We started with a 69-residue minibinder modelled against a CAP domain-containing protein from Nostoc. Every structure and binding outcome here was computed, and none was measured.

The target sequence: MIKRTIYGVALGTIVLSSGAIATPVTNSTFTPVSSSISSDAFKIAASSINTTALEQSVFNQINSYRTSQRLPALTRNSAIDNQARIHSQNMASGKVPFGHTGFSQRIQAIGISYTSAGENVAYNQGSTDPATTAVQGWLKSPGHLANIRGNFNKTGIGVASNSAGKVYFTQIFLR

The starting binder: MEEEKTLLAEVSVPGALLRIYKVKGFYELTVKYKDKNGEIYKNEPPGYFLFKEEKEARKQMEETVELYL

Predicted complex (target, then binder):
Amino acid sequence: MIKRTIYGVALGTIVLSSGAIATPVTNSTFTPVSSSISSDAFKIAASSINTTALEQSVFNQINSYRTSQRLPALTRNSAIDNQARIHSQNMASGKVPFGHTGFSQRIQAIGISYTSAGENVAYNQGSTDPATTAVQGWLKSPGHLANIRGNFNKTGIGVASNSAGKVYFTQIFLR
Amino acid sequence: MEEEKTLLAEVSVPGALLRIYKVKGFYELTVKYKDKNGEIYKNEPPGYFLFKEEKEARKQMEETVELYL
Repeated sequence: MIKRTIYGVALGTIVLSSGAIATPVTNSTFTPVSSSISSDAFKIAASSINTTALEQSVFNQINSYRTSQRLPALTRNSAIDNQARIHSQNMASGKVPFGHTGFSQRIQAIGISYTSAGENVAYNQGSTDPATTAVQGWLKSPGHLANIRGNFNKTGIGVASNSAGKVYFTQIFLR
Repeated sequence: MEEEKTLLAEVSVPGALLRIYKVKGFYELTVKYKDKNGEIYKNEPPGYFLFKEEKEARKQMEETVELYL
């Protein structure tokens, strides 16, 4: 029996924001003007949620899983990424509910001819590794695993976060 | 009651309710999750697929059922 334990990992410290783990104040050796280093280090720490890196991590992990299962690797597509990002942004802002509202419109907006499509969504909050949390959740959910194992050849991933620290993921699959 | 959807197939397994709908221009497969009492989780987005061909939707449904058995 597969347990549903995947979504709503509700807590964990948002390491990036609560850590304000600024790089240690360095000895002012990096930039031409050392007096601004601590301000720049703070800005770097405050921006340490890198949605582009999370998207790449999801893509890499999904393809690593598919390869381990002897399934063809997926090709990442920027038009698919764009629609996945828009959906994640809309969920993070509350413009649409968490789920698949508008999926057929997203697929049409991508503008790629297709015979099949699938979509996985997730969110988490407070995870030290939000991309791995999302992927592991999908892998343990047979309905979401079915998309990951599906007969697709293209994918795109979109990640967005909100001021509450929730990180939303959308992965779209096409063939 | 669904204006744009026609239910074509439904399979219930201990962990999920799977449905195929005919929708304008495509076939939709949904995978809704069940709790231990057999009730649908209301706040859980379903697994969700679109297909241009009914046979591909039915093939996916059969494969997905096997993941729940």

The binder's fourth strand ran along a target strand, with Leu50 and Lys52 pairing backbone to backbone with the target's Ala117 and Thr115. The binder's helix, through Thr64, Leu67 and Tyr68, rested on the target helix around Pro142 and Ala146. Each mutant was built on the best design so far, the baseline.

## Tyr41 to Val

We began with Tyr41 to Val, at a binder loop position with no steady target contact. This mutant's affinity probably rose above the baseline's, and we kept the edit. Valine made no steady contact either. The pose shifted, but the contacts did not explain the gain.

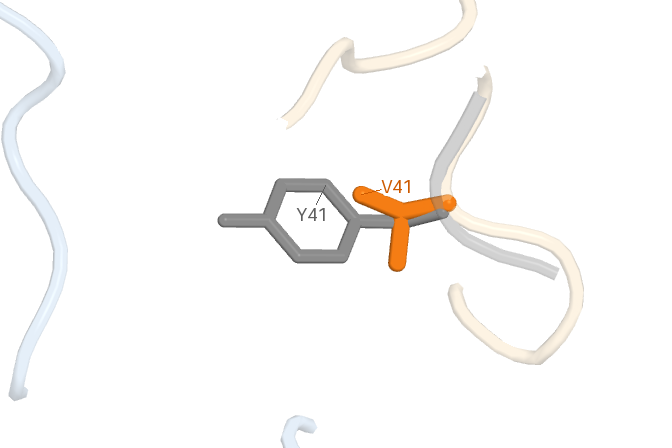
Tyr41 to Val, with the old side chain gray and the new one orange; target residues, blue in these close-ups, are too distant to appear here. In every panel, a dashed line is a polar contact in that particular model; the text counts only contacts that most of the models share.

## Glu44 to Tyr, Tyr48 to Val

Next came Glu44 to Tyr and Tyr48 to Val. Glu44, in a loop, had no steady partner; Tyr48, on the fourth strand, touched the target's His100 and Phe103 and paired with Glu119's backbone. Together the edits left the predicted hold tighter, and both were carried forward.

Tyr44 met the target's His144. Val48 retained the old contacts, packed against Glu119 and added a backbone hydrogen bond to Asn147, while the binder's Leu50 reached Ile107. The strand may have seated more closely, though neither edit could be credited alone.

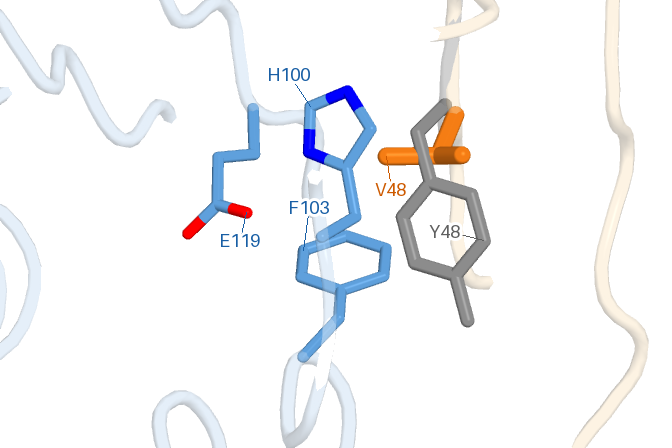
Tyr48 to Val, with target His100, Phe103 and Glu119.

## Tyr33 to Thr, Gln60 to Tyr

Tyr33, on the binder's third strand, hydrogen-bonded to the target's Ser141 and His144 and lay against Gly143; Gln60, in the helix, grazed Ala146. As for Tyr33 to Thr with Gln60 to Tyr, the modelled binder ended up binding worse, so the baseline stood.

Tyr60 reached the target's Ala146 and Gly150, but Thr33 lost steady contact and the pose moved. Either the lost hydrogen bonds or the added bulk could have been responsible.

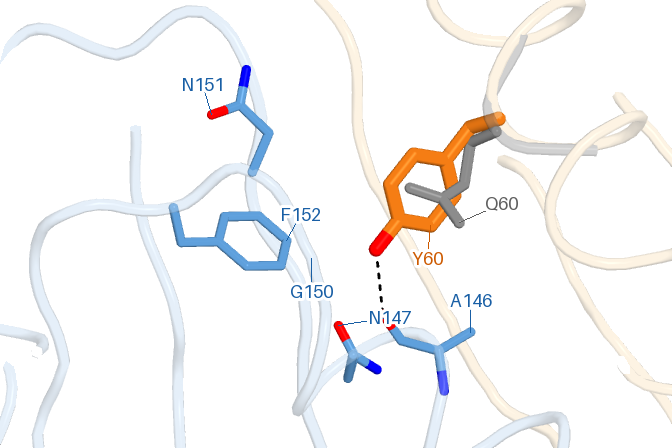
Gln60 to Tyr, with target Ala146, Asn147, Gly150 and Phe152.

## Leu50 to Lys

The binder's Leu50 nestled against the target's Phe103, Ser104 and Ile107. Once Leu50 to Lys was introduced, the predicted interaction weakened sharply, and we dropped the edit. No reliable pose emerged. Presumably this largely hydrophobic patch could not repay the cost of burying a charge.

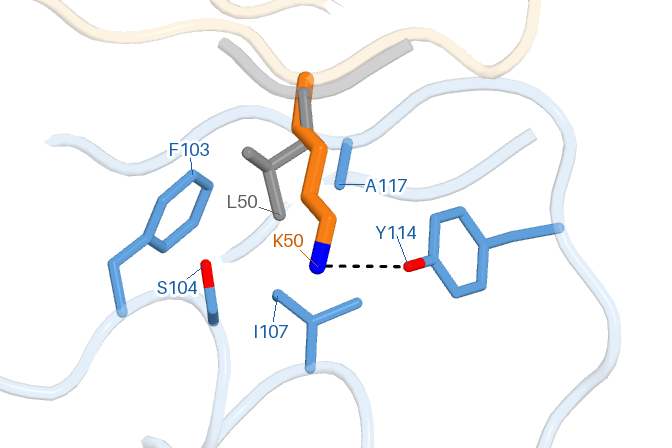
Leu50 to Lys, with target Phe103, Ser104 and Ile107.

## Phe49 to Ser

Phe49 to Ser removed a binder ring that lay against the target's Ala146, Asn147 and Phe152. It was predicted to roughly preserve affinity, and was not adopted. Serine only brushed the target, but the pose shifted and the binder's Gln60 found a hydrogen bond to Asn147, perhaps offsetting the lost packing.

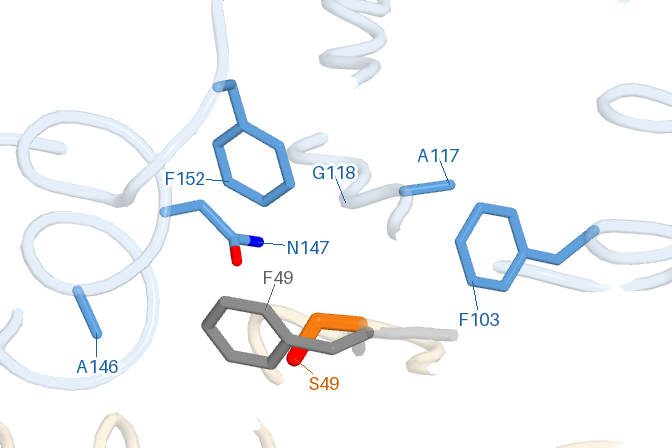
Phe49 to Ser, with target Ala146, Asn147 and Phe152.

## Phe51 to Tyr

Phe51 to Tyr added a hydroxyl to a strand residue resting on the target's Ser116. This mutant's affinity probably sank far below the baseline's, so phenylalanine stayed. Tyrosine still touched Ser116, while contacts elsewhere were reshuffled, including losses at the target's His100 and Phe152. The hydroxyl may have been awkward to accommodate, but the contacts hardly explained so large a drop.

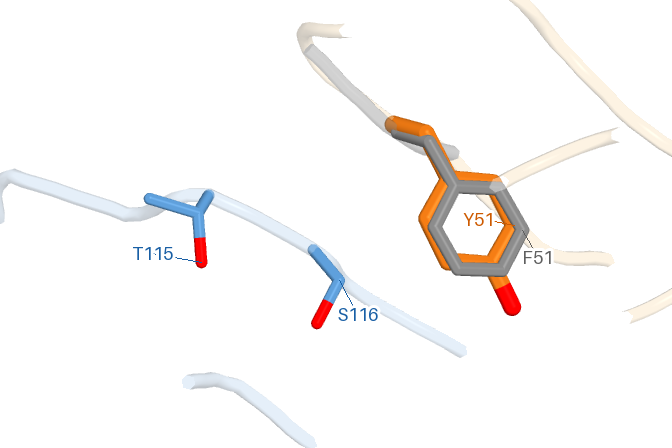
Phe51 to Tyr, with target Thr115 and Ser116.

## Lys52 to Arg

Just past the binder strand, Lys52 touched the target's Tyr114 and paired with Thr115. Lys52 to Arg left the computed hold about as it was, and we stayed with lysine. Arginine kept those contacts and added a hydrogen bond to Tyr114's backbone. Apparently either long, basic side chain served.

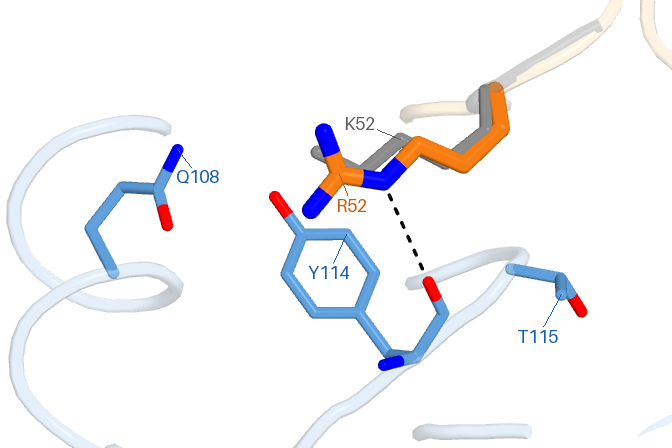
Lys52 to Arg, with target Gln108, Tyr114 and Thr115.

## Leu50 to Arg

We returned to the binder's Leu50, against the target's Phe103, Ser104 and Ile107. With Leu50 to Arg, the binder ended up binding far worse in the prediction, and leucine remained. Arginine kept the backbone pairing and hydrogen-bonded to Ser104, but lost Ile107. As with lysine, a charge seemed a poor substitute for hydrophobic packing.

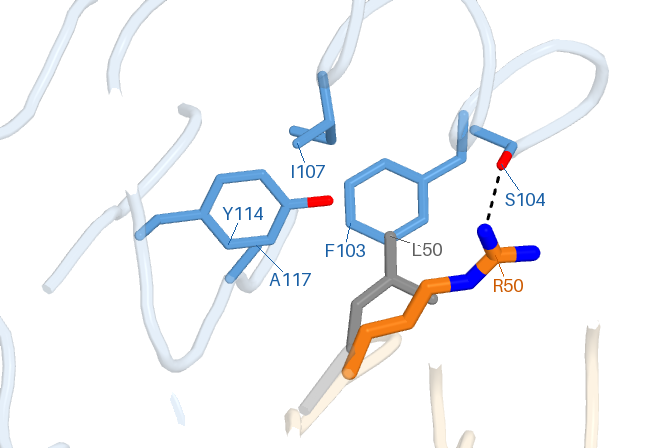
Leu50 to Arg, with target Phe103, Ser104 and Ile107.

## Gln60 to Met

The binder's Gln60 only skimmed the target's Ala146. Once Gln60 to Met was introduced, the modelled interaction weakened, so we set it aside. Methionine packed against Ala146, but the pose shifted and the binder's fourth strand lost contacts with His100, Asn147 and Phe152. As perhaps with tyrosine earlier, closer packing here may have displaced the binder.

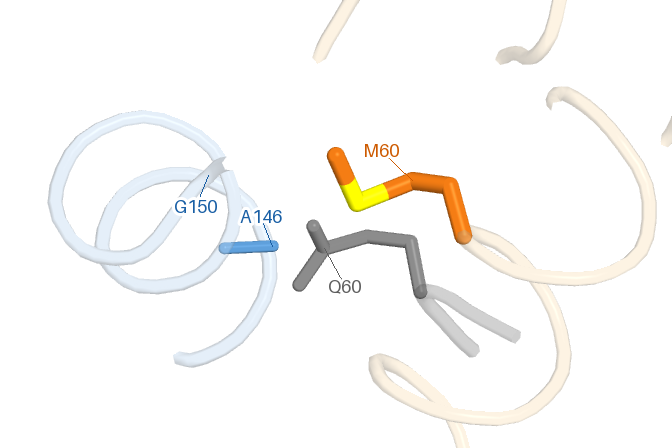
Gln60 to Met, with target Ala146 and Gly150.

## Asn43 to Ser

Asn43 to Ser shortened a binder loop residue that grazed the target's Phe98. It was predicted to enhance affinity, and became the new baseline. Serine touched just as lightly, but the pose moved: the binder's Pro46 traded packing on His100 for Gly143, and Gly47 made a backbone hydrogen bond with Gly143. The benefit was probably indirect.

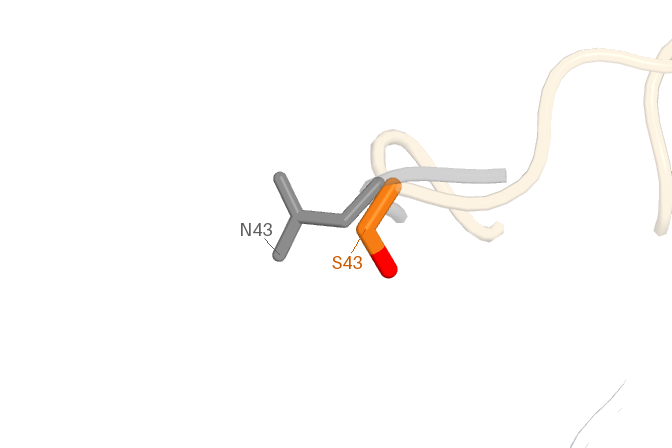
Asn43 to Ser, with no target residue near enough to be drawn.

## Pro46 to Leu

Then came Pro46 to Leu, where the binder's proline touched the target's Gly143 and hydrogen-bonded through its backbone to His100. Affinity probably rose above the baseline's, and we carried the edit forward.

Leucine kept both contacts and gained packing and a backbone hydrogen bond with His144, which the binder's Tyr44 released. Replacing proline frees a backbone NH, and that, with the longer side chain, may have suited the histidine.

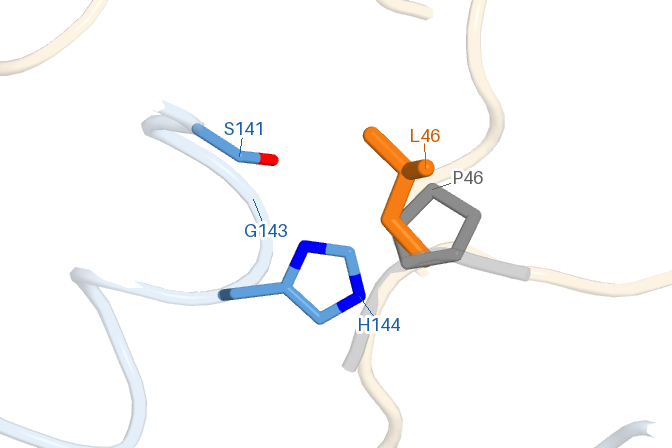
Pro46 to Leu, with target Ser141, Gly143 and His144.

## Lys42 to Phe

The binder's Lys42 sat in a loop without steady target contact. Lys42 to Phe left the predicted hold essentially unchanged, and was not kept. The ring found no lasting partner either, which likely explained the indifference.

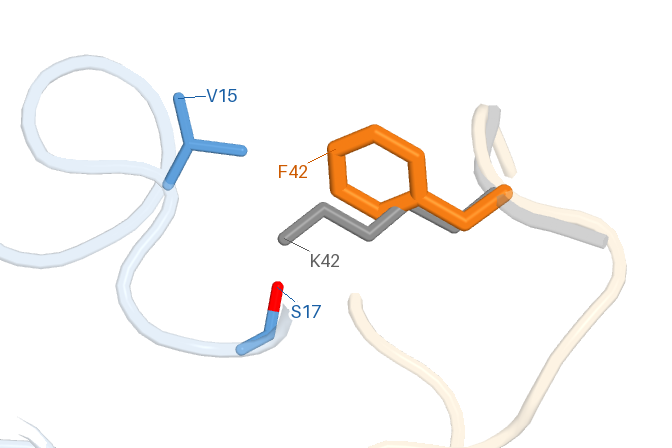
Lys42 to Phe, with target Val15 and Ser17.

## Leu67 to Lys

Leu67, on the binder's helix, lay against the target's Leu145, Ala146 and Arg149. As for Leu67 to Lys, the binder was expected to bind far worse, so the baseline held. No dependable pose was found. Lysine plausibly spoiled a hydrophobic contact while bringing a positive charge near Arg149.

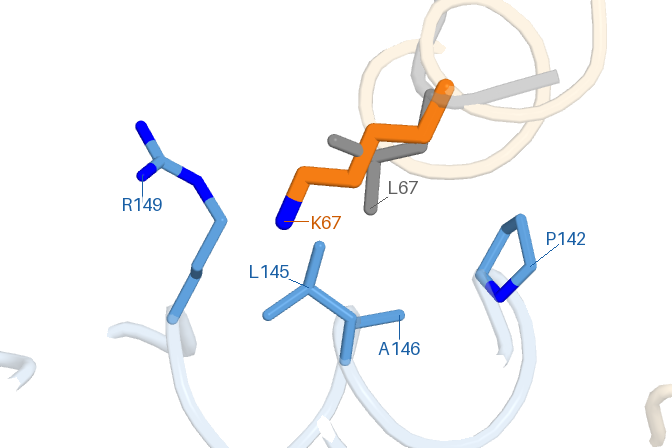
Leu67 to Lys, with target Pro142, Leu145, Ala146 and Arg149.

## Tyr44 to Ile, Phe49 to Tyr

The binder's Tyr44 now rested on the target's Phe98 and Gly99, and Phe49 on Ala146, Asn147 and Phe152. Once Tyr44 to Ile and Phe49 to Tyr were introduced, the computed interaction weakened greatly, and we kept neither. The mutant had no trustworthy pose. Losing the loop's ring or crowding a hydroxyl into the interface might each have contributed; we could not separate them.

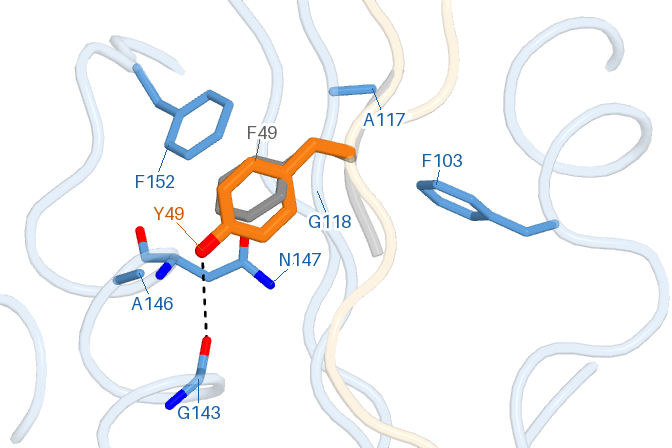
Phe49 to Tyr, with target Phe103, Ala146, Asn147 and Phe152.

## Tyr68 to Ile

Tyr68, near the binder's end, covered the target's Pro142 and Gly143 and hydrogen-bonded to Gly143's backbone. Tyr68 to Ile was predicted to reduce affinity steeply, and was discarded. Isoleucine touched only Pro142, and the binder's Leu46 also lost Gly143. Tyrosine's reach and hydroxyl probably both mattered.

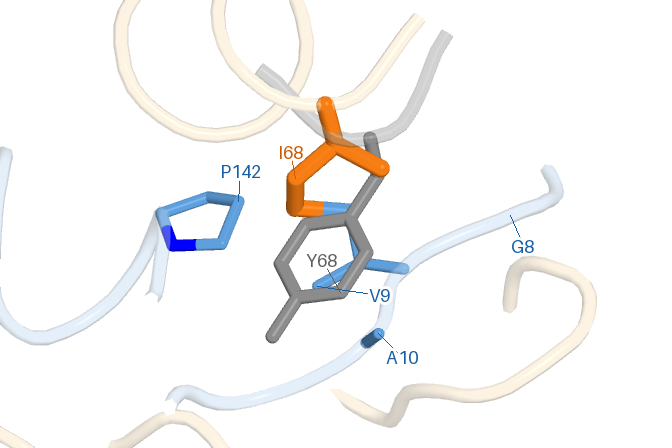
Tyr68 to Ile, with target Pro142, Gly8, Val9 and Ala10.

## What the predictions favored

The best design combined Tyr41 to Val, Asn43 to Ser, Glu44 to Tyr, Pro46 to Leu and Tyr48 to Val. It had a confidently modelled interface and was predicted to bind far better than the start.

Its sequence: MEEEKTLLAEVSVPGALLRIYKVKGFYELTVKYKDKNGEIVKSYPLGVFLFKEEKEARKQMEETVELYL

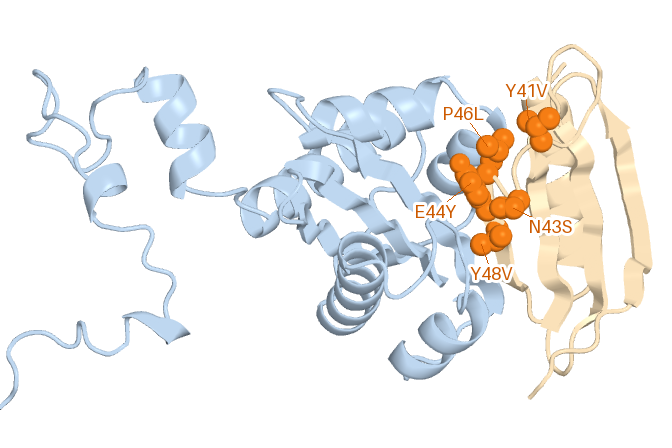
The final complex, with the target pale blue, the binder pale orange and the side chains that differ from the start as orange spheres.

The predictions favored a binder strand pairing through positions 48, 50 and 52 with the target's Glu119, Ala117 and Thr115. They favored hydrophobic side chains at binder positions 50, facing Phe103 and Ile107, and 67, facing Leu145 and Ala146. They preferred phenylalanine at 51, tyrosine at 68 to reach Gly143, and leucine at 46 against His144. Valine at 41 and serine at 43 seemed to help indirectly, while Tyr44 and Val48 were supported only as a pair.

Position 52 accepted lysine or arginine, and 49 tolerated serine. The changes to avoid, by these predictions, were positive charge at 50 or 67, tyrosine at 51, isoleucine at 68 and methionine at 60, where extra packing came with lost contacts along the strand.